# A helical minibinder against a VapC family toxin

The starting design is a 70-residue minibinder that lays its second helix across a largely helical surface of its target, a VapC family toxin from a type II toxin-antitoxin system of Burkholderiales. Structures and binding outcomes here all come from computation, with no experimental measurement behind them.

Target sequence: MNKKAAKTAGVLPASSVPASSTPALNVVDSCGWLEYLAGGKNASFFEAALLDTAHLIVPSLCIYEVGKHMIRHSGMAAAEEVLQFMRQGRIVALTDEQLLQAAQTSHAHQLAMADAIIWQTAQILHARLLTQDAGLKDMPAVQYTVKT

Starting binder: MSEEEKKEIEELKKKIEESKKEIEKAEKILEEKIKAGEEDSPEGKEAKFLIHFNTLSIHFYKRQIEELEQ

Predicted starting complex, target first:
């Protein structure tokens, strides 16, 4: 049985703000971008998050990883078009302190550098991370599909 | 709606039609490559990319039109 940790929440004395029904923010990791763009078997798993650009968080490292793949296989012009689409989401770079947090996460959970940075970006922004990387499957706030 | 906004909507509609034509062309190429057993060739992979990327683009252009028409 899972224990719920008791947290003392600060009570704001004059606040009675109605509950917000804010849609969830999404991060798609680099493999998810590439799976969709390649028309892979899991493309449909990532599609809704990619279409919902108003709630799409793009870790700056995903630009590098997706861009490198696109340059190699499709050329610079294709990579630039993908970047223009990525800009319709919110591009996020971690601060120096947040990068140190990602390094700690990488060490504690035995994550590759890129996975740790991408997951940390999602955590800081309270976004869910969509991935087909099994290394991330057990991390909090991860929606995982098996890579085929 | 301003004349500038009307012109922007018409440009977006033109981009949608161009993207649809790119998808049509890529679908024909992909079909030919599948029939030849060459789906994973460079040309087959490029066709899949063009189909999926232009699908994203069309959705984005349609949202921009909706925002302008509000």
């Amino acid at each position: 049985m899972n224990k719920k940790a008791a947290k003392t929440a600060g009570v704001l004395p004059a606040s009675s703000v109605p509950a917000s029904s804010t849609p969830a923010l999404n991060v798609v990791d680099s493999c998810g971008w590439l799976e969709y763009l390649a028309g892979g078997k899991n493309a449909s798993f990532f599609e809704a998050a990619l279409l919902d650009t108003a709630h799409l968080i793009v870790p700056s490292l995903c630009i590098y990883e997706v861009g490198k793949h696109m340059i190699r296989h499709s050329g610079m012009a294709a990579a630039e078009e993908v970047l223009q689409f990525m800009r319709q989401g919110r591009i996020v770079a971690l601060t120096d302190e947040q990068l140190l947090q990602a390094a700690q996460t990488s060490h504690a959970h035995q994550l590759a550098m890129a996975d740790a940075i991408i997951w940390q970006t999602a955590q800081i922004l309270h976004a869910r991370l969509l991935t087909q990387d099994a290394g991330l499957k057990d991390m909090p706030a991860v929606q995982y599909t098996v890579k085929t | 709606m301003s004349e500038e906004e009307k012109k922007e909507i018409e440009e977006l509609k033109k981009k949608i039609e161009e993207s649809k034509k790119e998808i049509e062309k890529a679908e024909k190429i992909l079909e030919e490559k599948i029939k030849a057993g060459e789906e994973d060739s460079p040309e087959g992979k490029e066709a899949k990319f063009l189909i999926h990327f232009n699908t994203l683009s069309i959705h984005f252009y349609k949202r921009q039109i909706e925002e302008l028409e509000q």

The binder's Phe49 and Phe53 cover a mostly hydrophobic patch formed by the target's Leu37, Met70, Ala78, Glu81, Val82 and Phe85. Alongside, binder Lys48, His52 and Leu56 follow the target's Tyr36 to Gly39 stretch, while His59 and Phe60 reach its Leu51 and Gln88 respectively. Each step makes one or more replacements in the best design so far and is judged against it.

## The aromatic face of the second helix and its edges

We begin with His59→Val. The predicted call is a large loss of binding. Histidine rests against the target's Leu51, but with valine the binder has no reliable placement. Valine's branching close to the backbone may sit badly here, though there are no new contacts to test that idea.

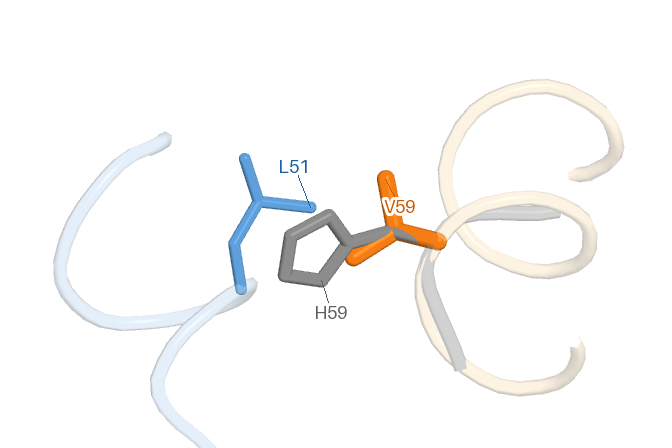
His59→Val, laid onto the earlier pose beside target Leu51, with the old side chain gray, the new one orange and the target blue. Each close-up shows one of several predicted models, with close polar atoms joined by dashes; the text follows the consensus of the predictions, so the two can differ.

Where Phe49→Asn and Phe60→Pro are made together, predicted affinity slips. Asn49 trades the ring's hydrophobic contacts for a hydrogen bond to the backbone of target Leu37. Pro60 touches the target's Gln84, Phe85 and Gln88, and the binder shifts. Either the lost ring or a proline within the helix could be responsible.

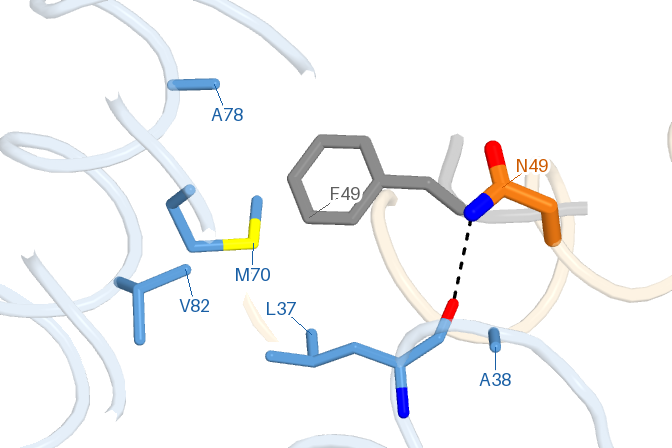
Phe49→Asn with target Leu37, Met70, Ala78 and Val82.

The Phe53→Tyr replacement increases the binder's predicted affinity. The ring gives up the target's Leu37 and Phe85 but keeps Glu81 and Val82, and now hydrogen bonds to Glu81. That polar link plausibly outweighs the lost packing in this setting. Tyr53 is carried forward.

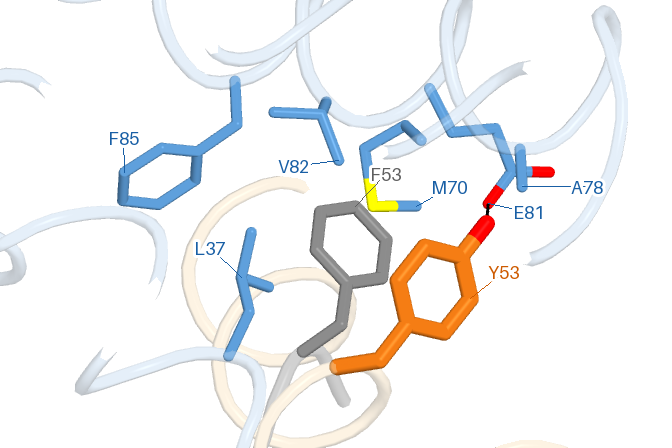
Phe53→Tyr with target Leu37, Glu81, Val82 and Phe85.

Next is Thr55→Ile, which is predicted to reduce binding sharply. Both side chains only graze the target's Tyr36 and Glu47, so the contacts leave the loss unexplained.

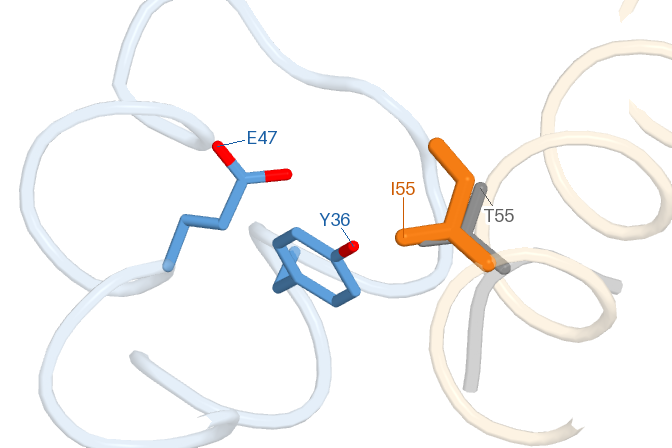
Thr55→Ile with target Tyr36 and Glu47.

With Glu5→Asp and Phe60→Ala, modelled affinity climbs. Position 5, in the first helix, makes no lasting target contact either way. Ala60 keeps the contact with target Gln88 and adds Phe85, while binder Tyr53 now bonds to the backbone of target Glu81. A smaller side chain may let the helix settle closer, but neither replacement is tested alone. Both are kept.

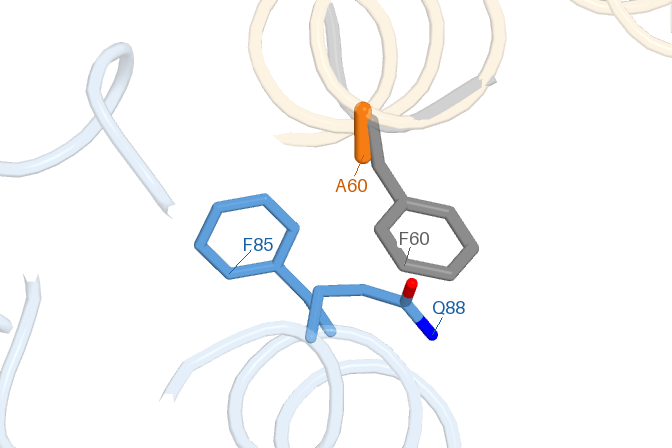
Phe60→Ala with target Phe85 and Gln88, the old binder laid onto the new pose.

## Around the target's Tyr36 and Gly39

Together, His52→Asn, Tyr53→Phe and Glu67→Arg increase predicted affinity. Asn52 keeps histidine's packing on target Tyr36 and adds a hydrogen bond to its backbone. Phe53 exchanges the bond to target Glu81 for broad packing on Met70, Ala78, Glu81 and Val82. Further along the helix, Arg67 hydrogen bonds to target Gln88, where glutamate made no lasting contact. Binder His59 also gains a bond to target Thr53. This step alone cannot divide the credit, and all three replacements go forward.

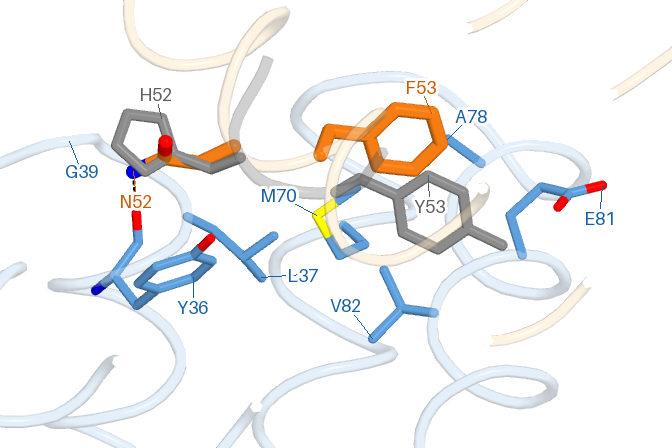
Tyr53→Phe and His52→Asn with target Tyr36, Met70, Ala78, Glu81 and Val82.

For Lys48→Ser, the prediction is much weaker binding. Lysine lies against the target's Gly39, whereas serine only brushes Leu37, Ala38 and Gly39. Glycine leaves the backbone exposed, and lysine's long aliphatic stem probably covers it in a way serine cannot.

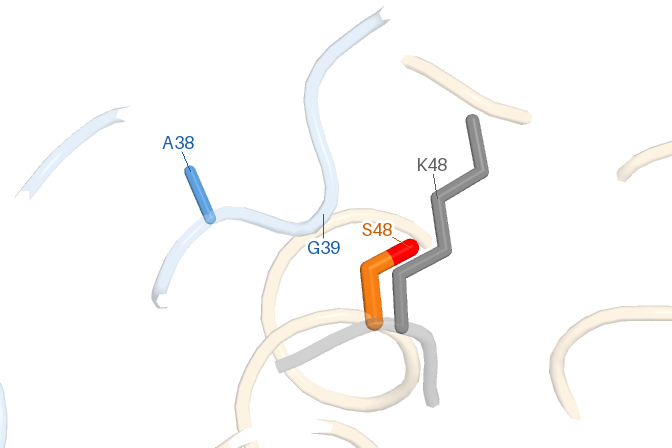
Lys48→Ser with target Ala38 and Gly39.

Where Glu46→Asp is made, computed affinity is essentially preserved. Glutamate only skims the target's His73 and the shorter aspartate loses touch, so that contact probably contributes little. Glu46 stays.

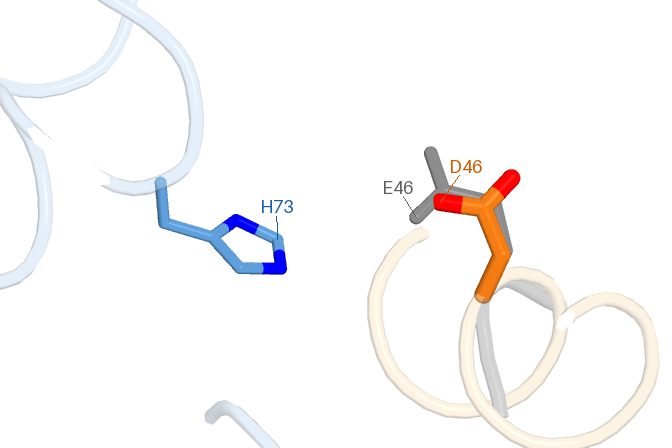
Glu46→Asp with target His73.

The Leu56→Trp replacement greatly decreases predicted affinity. Leucine fits against the target's Tyr36 and Phe85, but the tryptophan variant cannot be placed with confidence. The indole may be too large for that space.

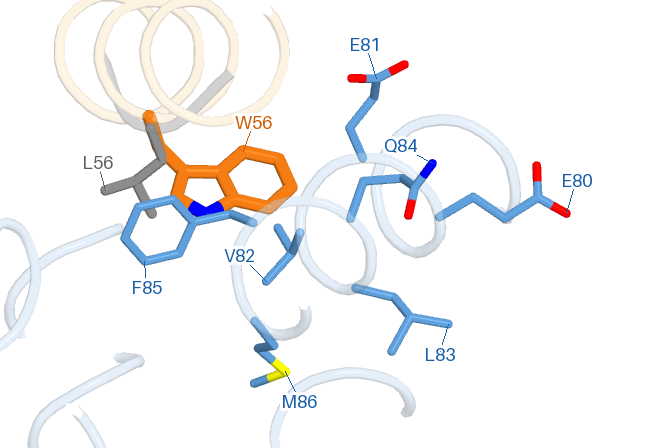
Leu56→Trp, laid onto the earlier pose, with target residues Glu80 to Met86.

## The middle of the second helix

Now comes Ser57→Lys, with binding predicted to stay about the same. Serine scarcely reaches the target's Glu81, while lysine packs against it. Binder His59 meanwhile loses target Thr53, so gains and losses may cancel. Ser57 is retained.

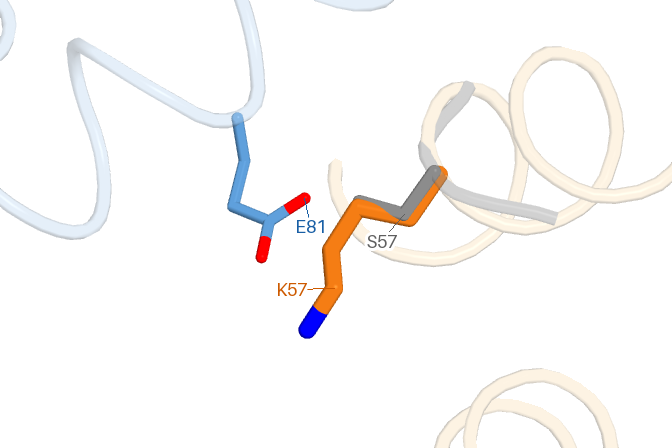
Ser57→Lys with target Glu81.

With Thr55→Trp, modelled affinity falls steeply. Like threonine, tryptophan only brushes the target's Tyr36 and Leu51, with a similarly faint touch on Glu47. Elsewhere, binder Phe49 loses target His73 and binder His59 loses target Thr53. Taken with the isoleucine result, this suggests that hydrophobic bulk at this edge disturbs the fit without burying useful surface.

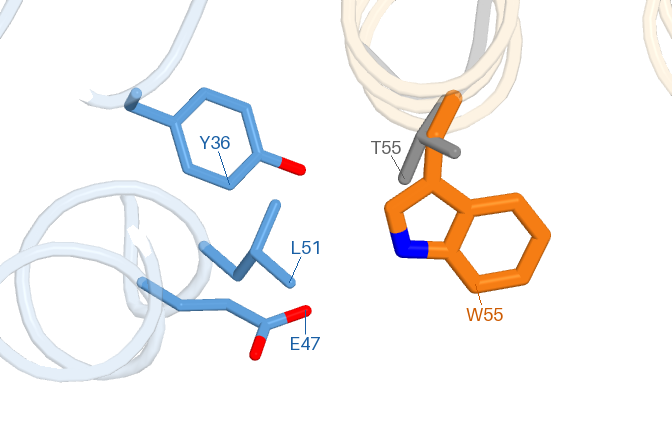
Thr55→Trp with target Tyr36, Glu47 and Leu51.

Ser57→Tyr decreases the binder's predicted affinity. Tyrosine reaches well beyond serine, hydrogen bonding to the backbone of target Glu81 and Phe85 and packing on Phe85. However, binder Phe53 comes off target Met70 and Ala78, and binder Phe49 off target His73. The new bonds seem to cost more valuable packing nearby.

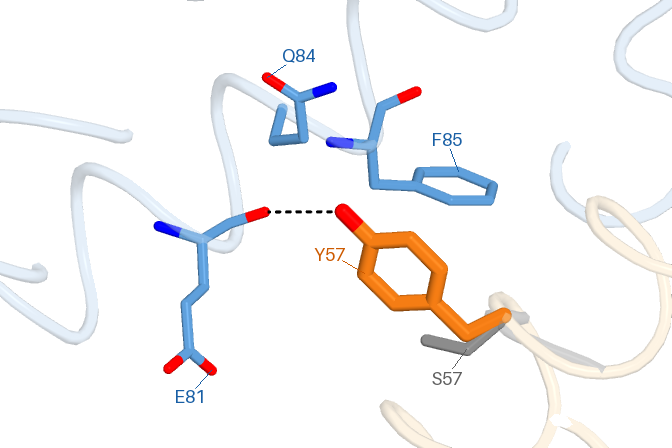
Ser57→Tyr with target Glu81, Gln84 and Phe85, the old binder laid onto the new pose.

The next step combines Lys48→Ala, Asn52→Ile and Arg67→Thr. The predicted call is a severe loss of binding. No dependable pose remains once the side chains engaging the target's Gly39, Tyr36 and Gln88 are all replaced. Shortening Lys48 is a suspect, given the serine result, but the effects cannot be separated.

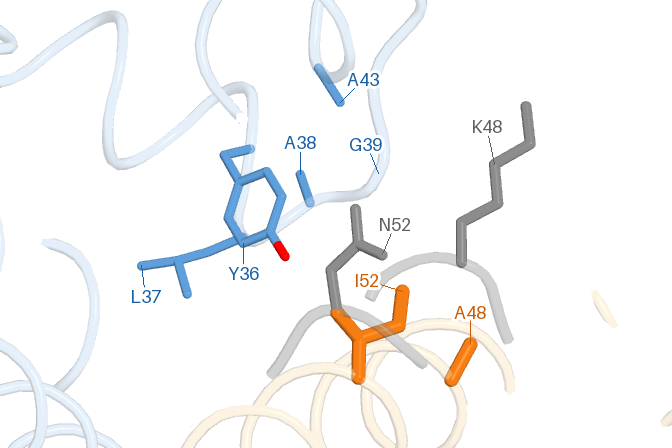
Asn52→Ile and Lys48→Ala with target residues Tyr36 to Gly39.

When Phe53→Tyr is made in the present background, predicted affinity drops sharply. The ring keeps the target's Glu81 and Val82 but loses Met70 and Ala78, and this time forms no hydrogen bond. Binder His59 also loses target Thr53 and Phe85. The replacement that helped the starting design now hurts, presumably because the hydroxyl pays its way only when the surrounding fit gives it a partner.

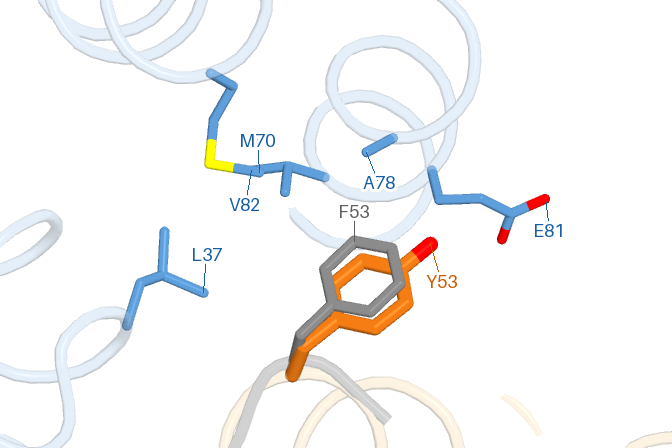
Phe53→Tyr with target Met70, Ala78, Glu81 and Val82.

Phe53→Val, Ser57→Thr and Arg63→Tyr jointly cause a large decrease in computed affinity. Val53 reaches only the target's Leu37 and Glu81, Thr57 grazes Phe85, and Tyr63 meets Ala54 where arginine lay on Gln88. The whole binder shifts. Valine probably underfills the hydrophobic patch, although the other replacements may contribute.

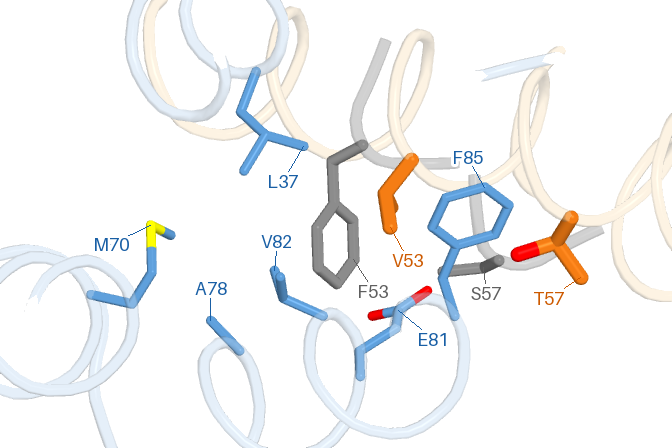
Phe53→Val and Ser57→Thr with target Leu37, Met70, Glu81 and Phe85.

Leu56→Phe follows, and is predicted to weaken binding greatly. As with tryptophan, no trustworthy pose emerges. The site by the target's Tyr36 and Phe85 appears to suit a compact aliphatic side chain better than a rigid ring.

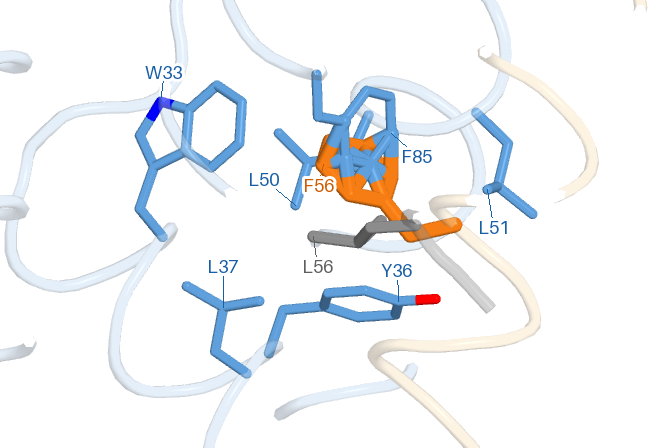
Leu56→Phe with target Tyr36, Leu37, Leu51 and Phe85.

## The flanks of the hydrophobic patch

Where His59→Ser is made, predicted affinity holds roughly steady. Serine keeps contact with the target's Phe85 but gives up Gln88 and the hydrogen bond to Thr53, so that bond looks dispensable. Valine's earlier loss may reflect its shape or hydrophobicity more than its smaller size, though the background differed. His59 remains.

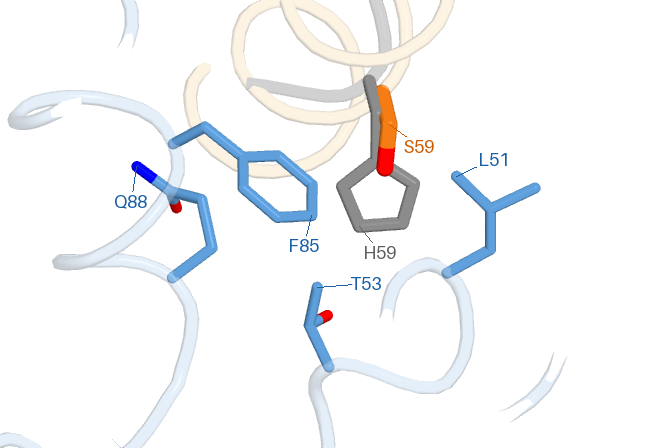
His59→Ser with target Leu51, Thr53, Phe85 and Gln88.

Together, Glu46→Arg, Asn52→Pro and Tyr61→Ser greatly decrease modelled affinity. Arg46 makes no lasting target contact. Pro52 touches the target's Tyr36 and Leu37 but loses the backbone hydrogen bond, and Ser61 gives up tyrosine's bond and packing with target Glu81. Proline may also distort the helix, but no single cause is isolated.

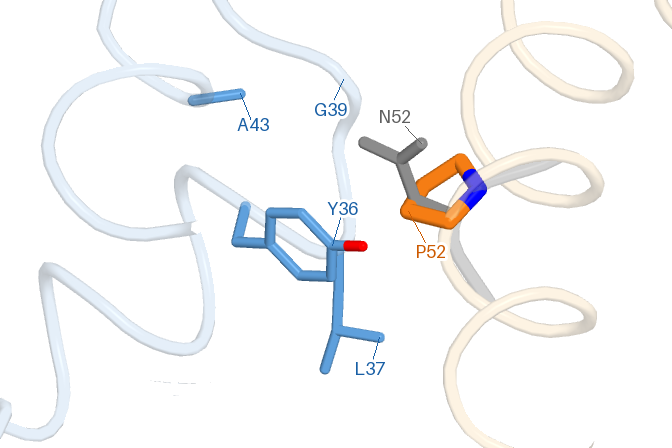
Asn52→Pro with target Tyr36, Leu37, Gly39 and Ala43.

For Phe49→Tyr, the predicted call is reduced binding. The ring keeps the target's Leu37 and Met70 but loses His73, and the binder shifts, with its Phe53 leaving target Met70 and Ala78. An unpaired hydroxyl probably suits this greasy surface poorly.

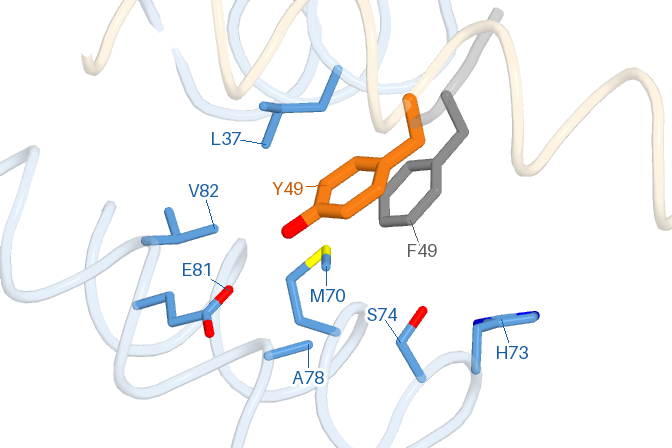
Phe49→Tyr with target Leu37, Met70, His73 and Ala78.

## What the target wants from a binder

The best design overall carries Glu5→Asp, His52→Asn, Phe60→Ala and Glu67→Arg, with position 53 back at phenylalanine. It is predicted to bind far better than the start, and its interface is modelled with confidence.

Final binder: MSEEDKKEIEELKKKIEESKKEIEKAEKILEEKIKAGEEDSPEGKEAKFLINFNTLSIHAYKRQIERLEQ

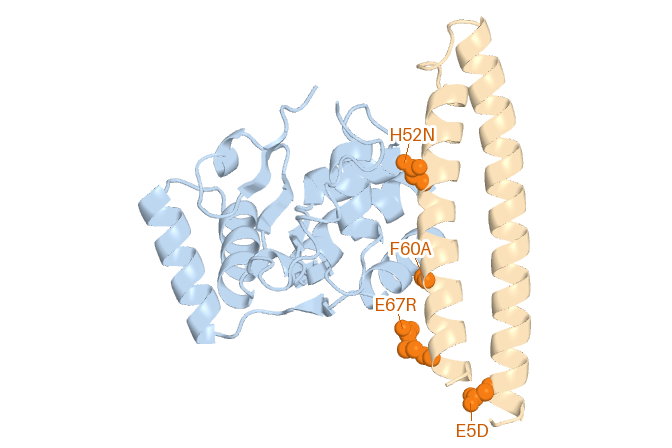
The final complex, with the target pale blue, the binder pale orange and the side chains that differ from the start as orange spheres.

The predictions favor a hydrophobic core of binder Phe49 and Phe53 over the target's Leu37, Met70, Ala78 and Val82, with binder Leu56 against target Tyr36 and Phe85. At one edge they favor a long side chain, lysine, at binder position 48 over target Gly39. They also support a small residue at 60 and hydrogen bonds from binder Asn52, Tyr61 and Arg67 to the target's Tyr36 backbone, Glu81 and Gln88 respectively, although those positions changed only in combination. The binder tolerates aspartate at 46, lysine at 57 and serine at 59.

The predictions argue against aromatic rings at 56, larger hydrophobic residues at 55, serine at 48, tyrosine at 49 or 57, valine at 59 and, less certainly, proline within the binding helix. Tyrosine at 53 is favored only in the setting where it finds a hydrogen bond. An added polar contact appears worthwhile only if the central packing remains largely intact.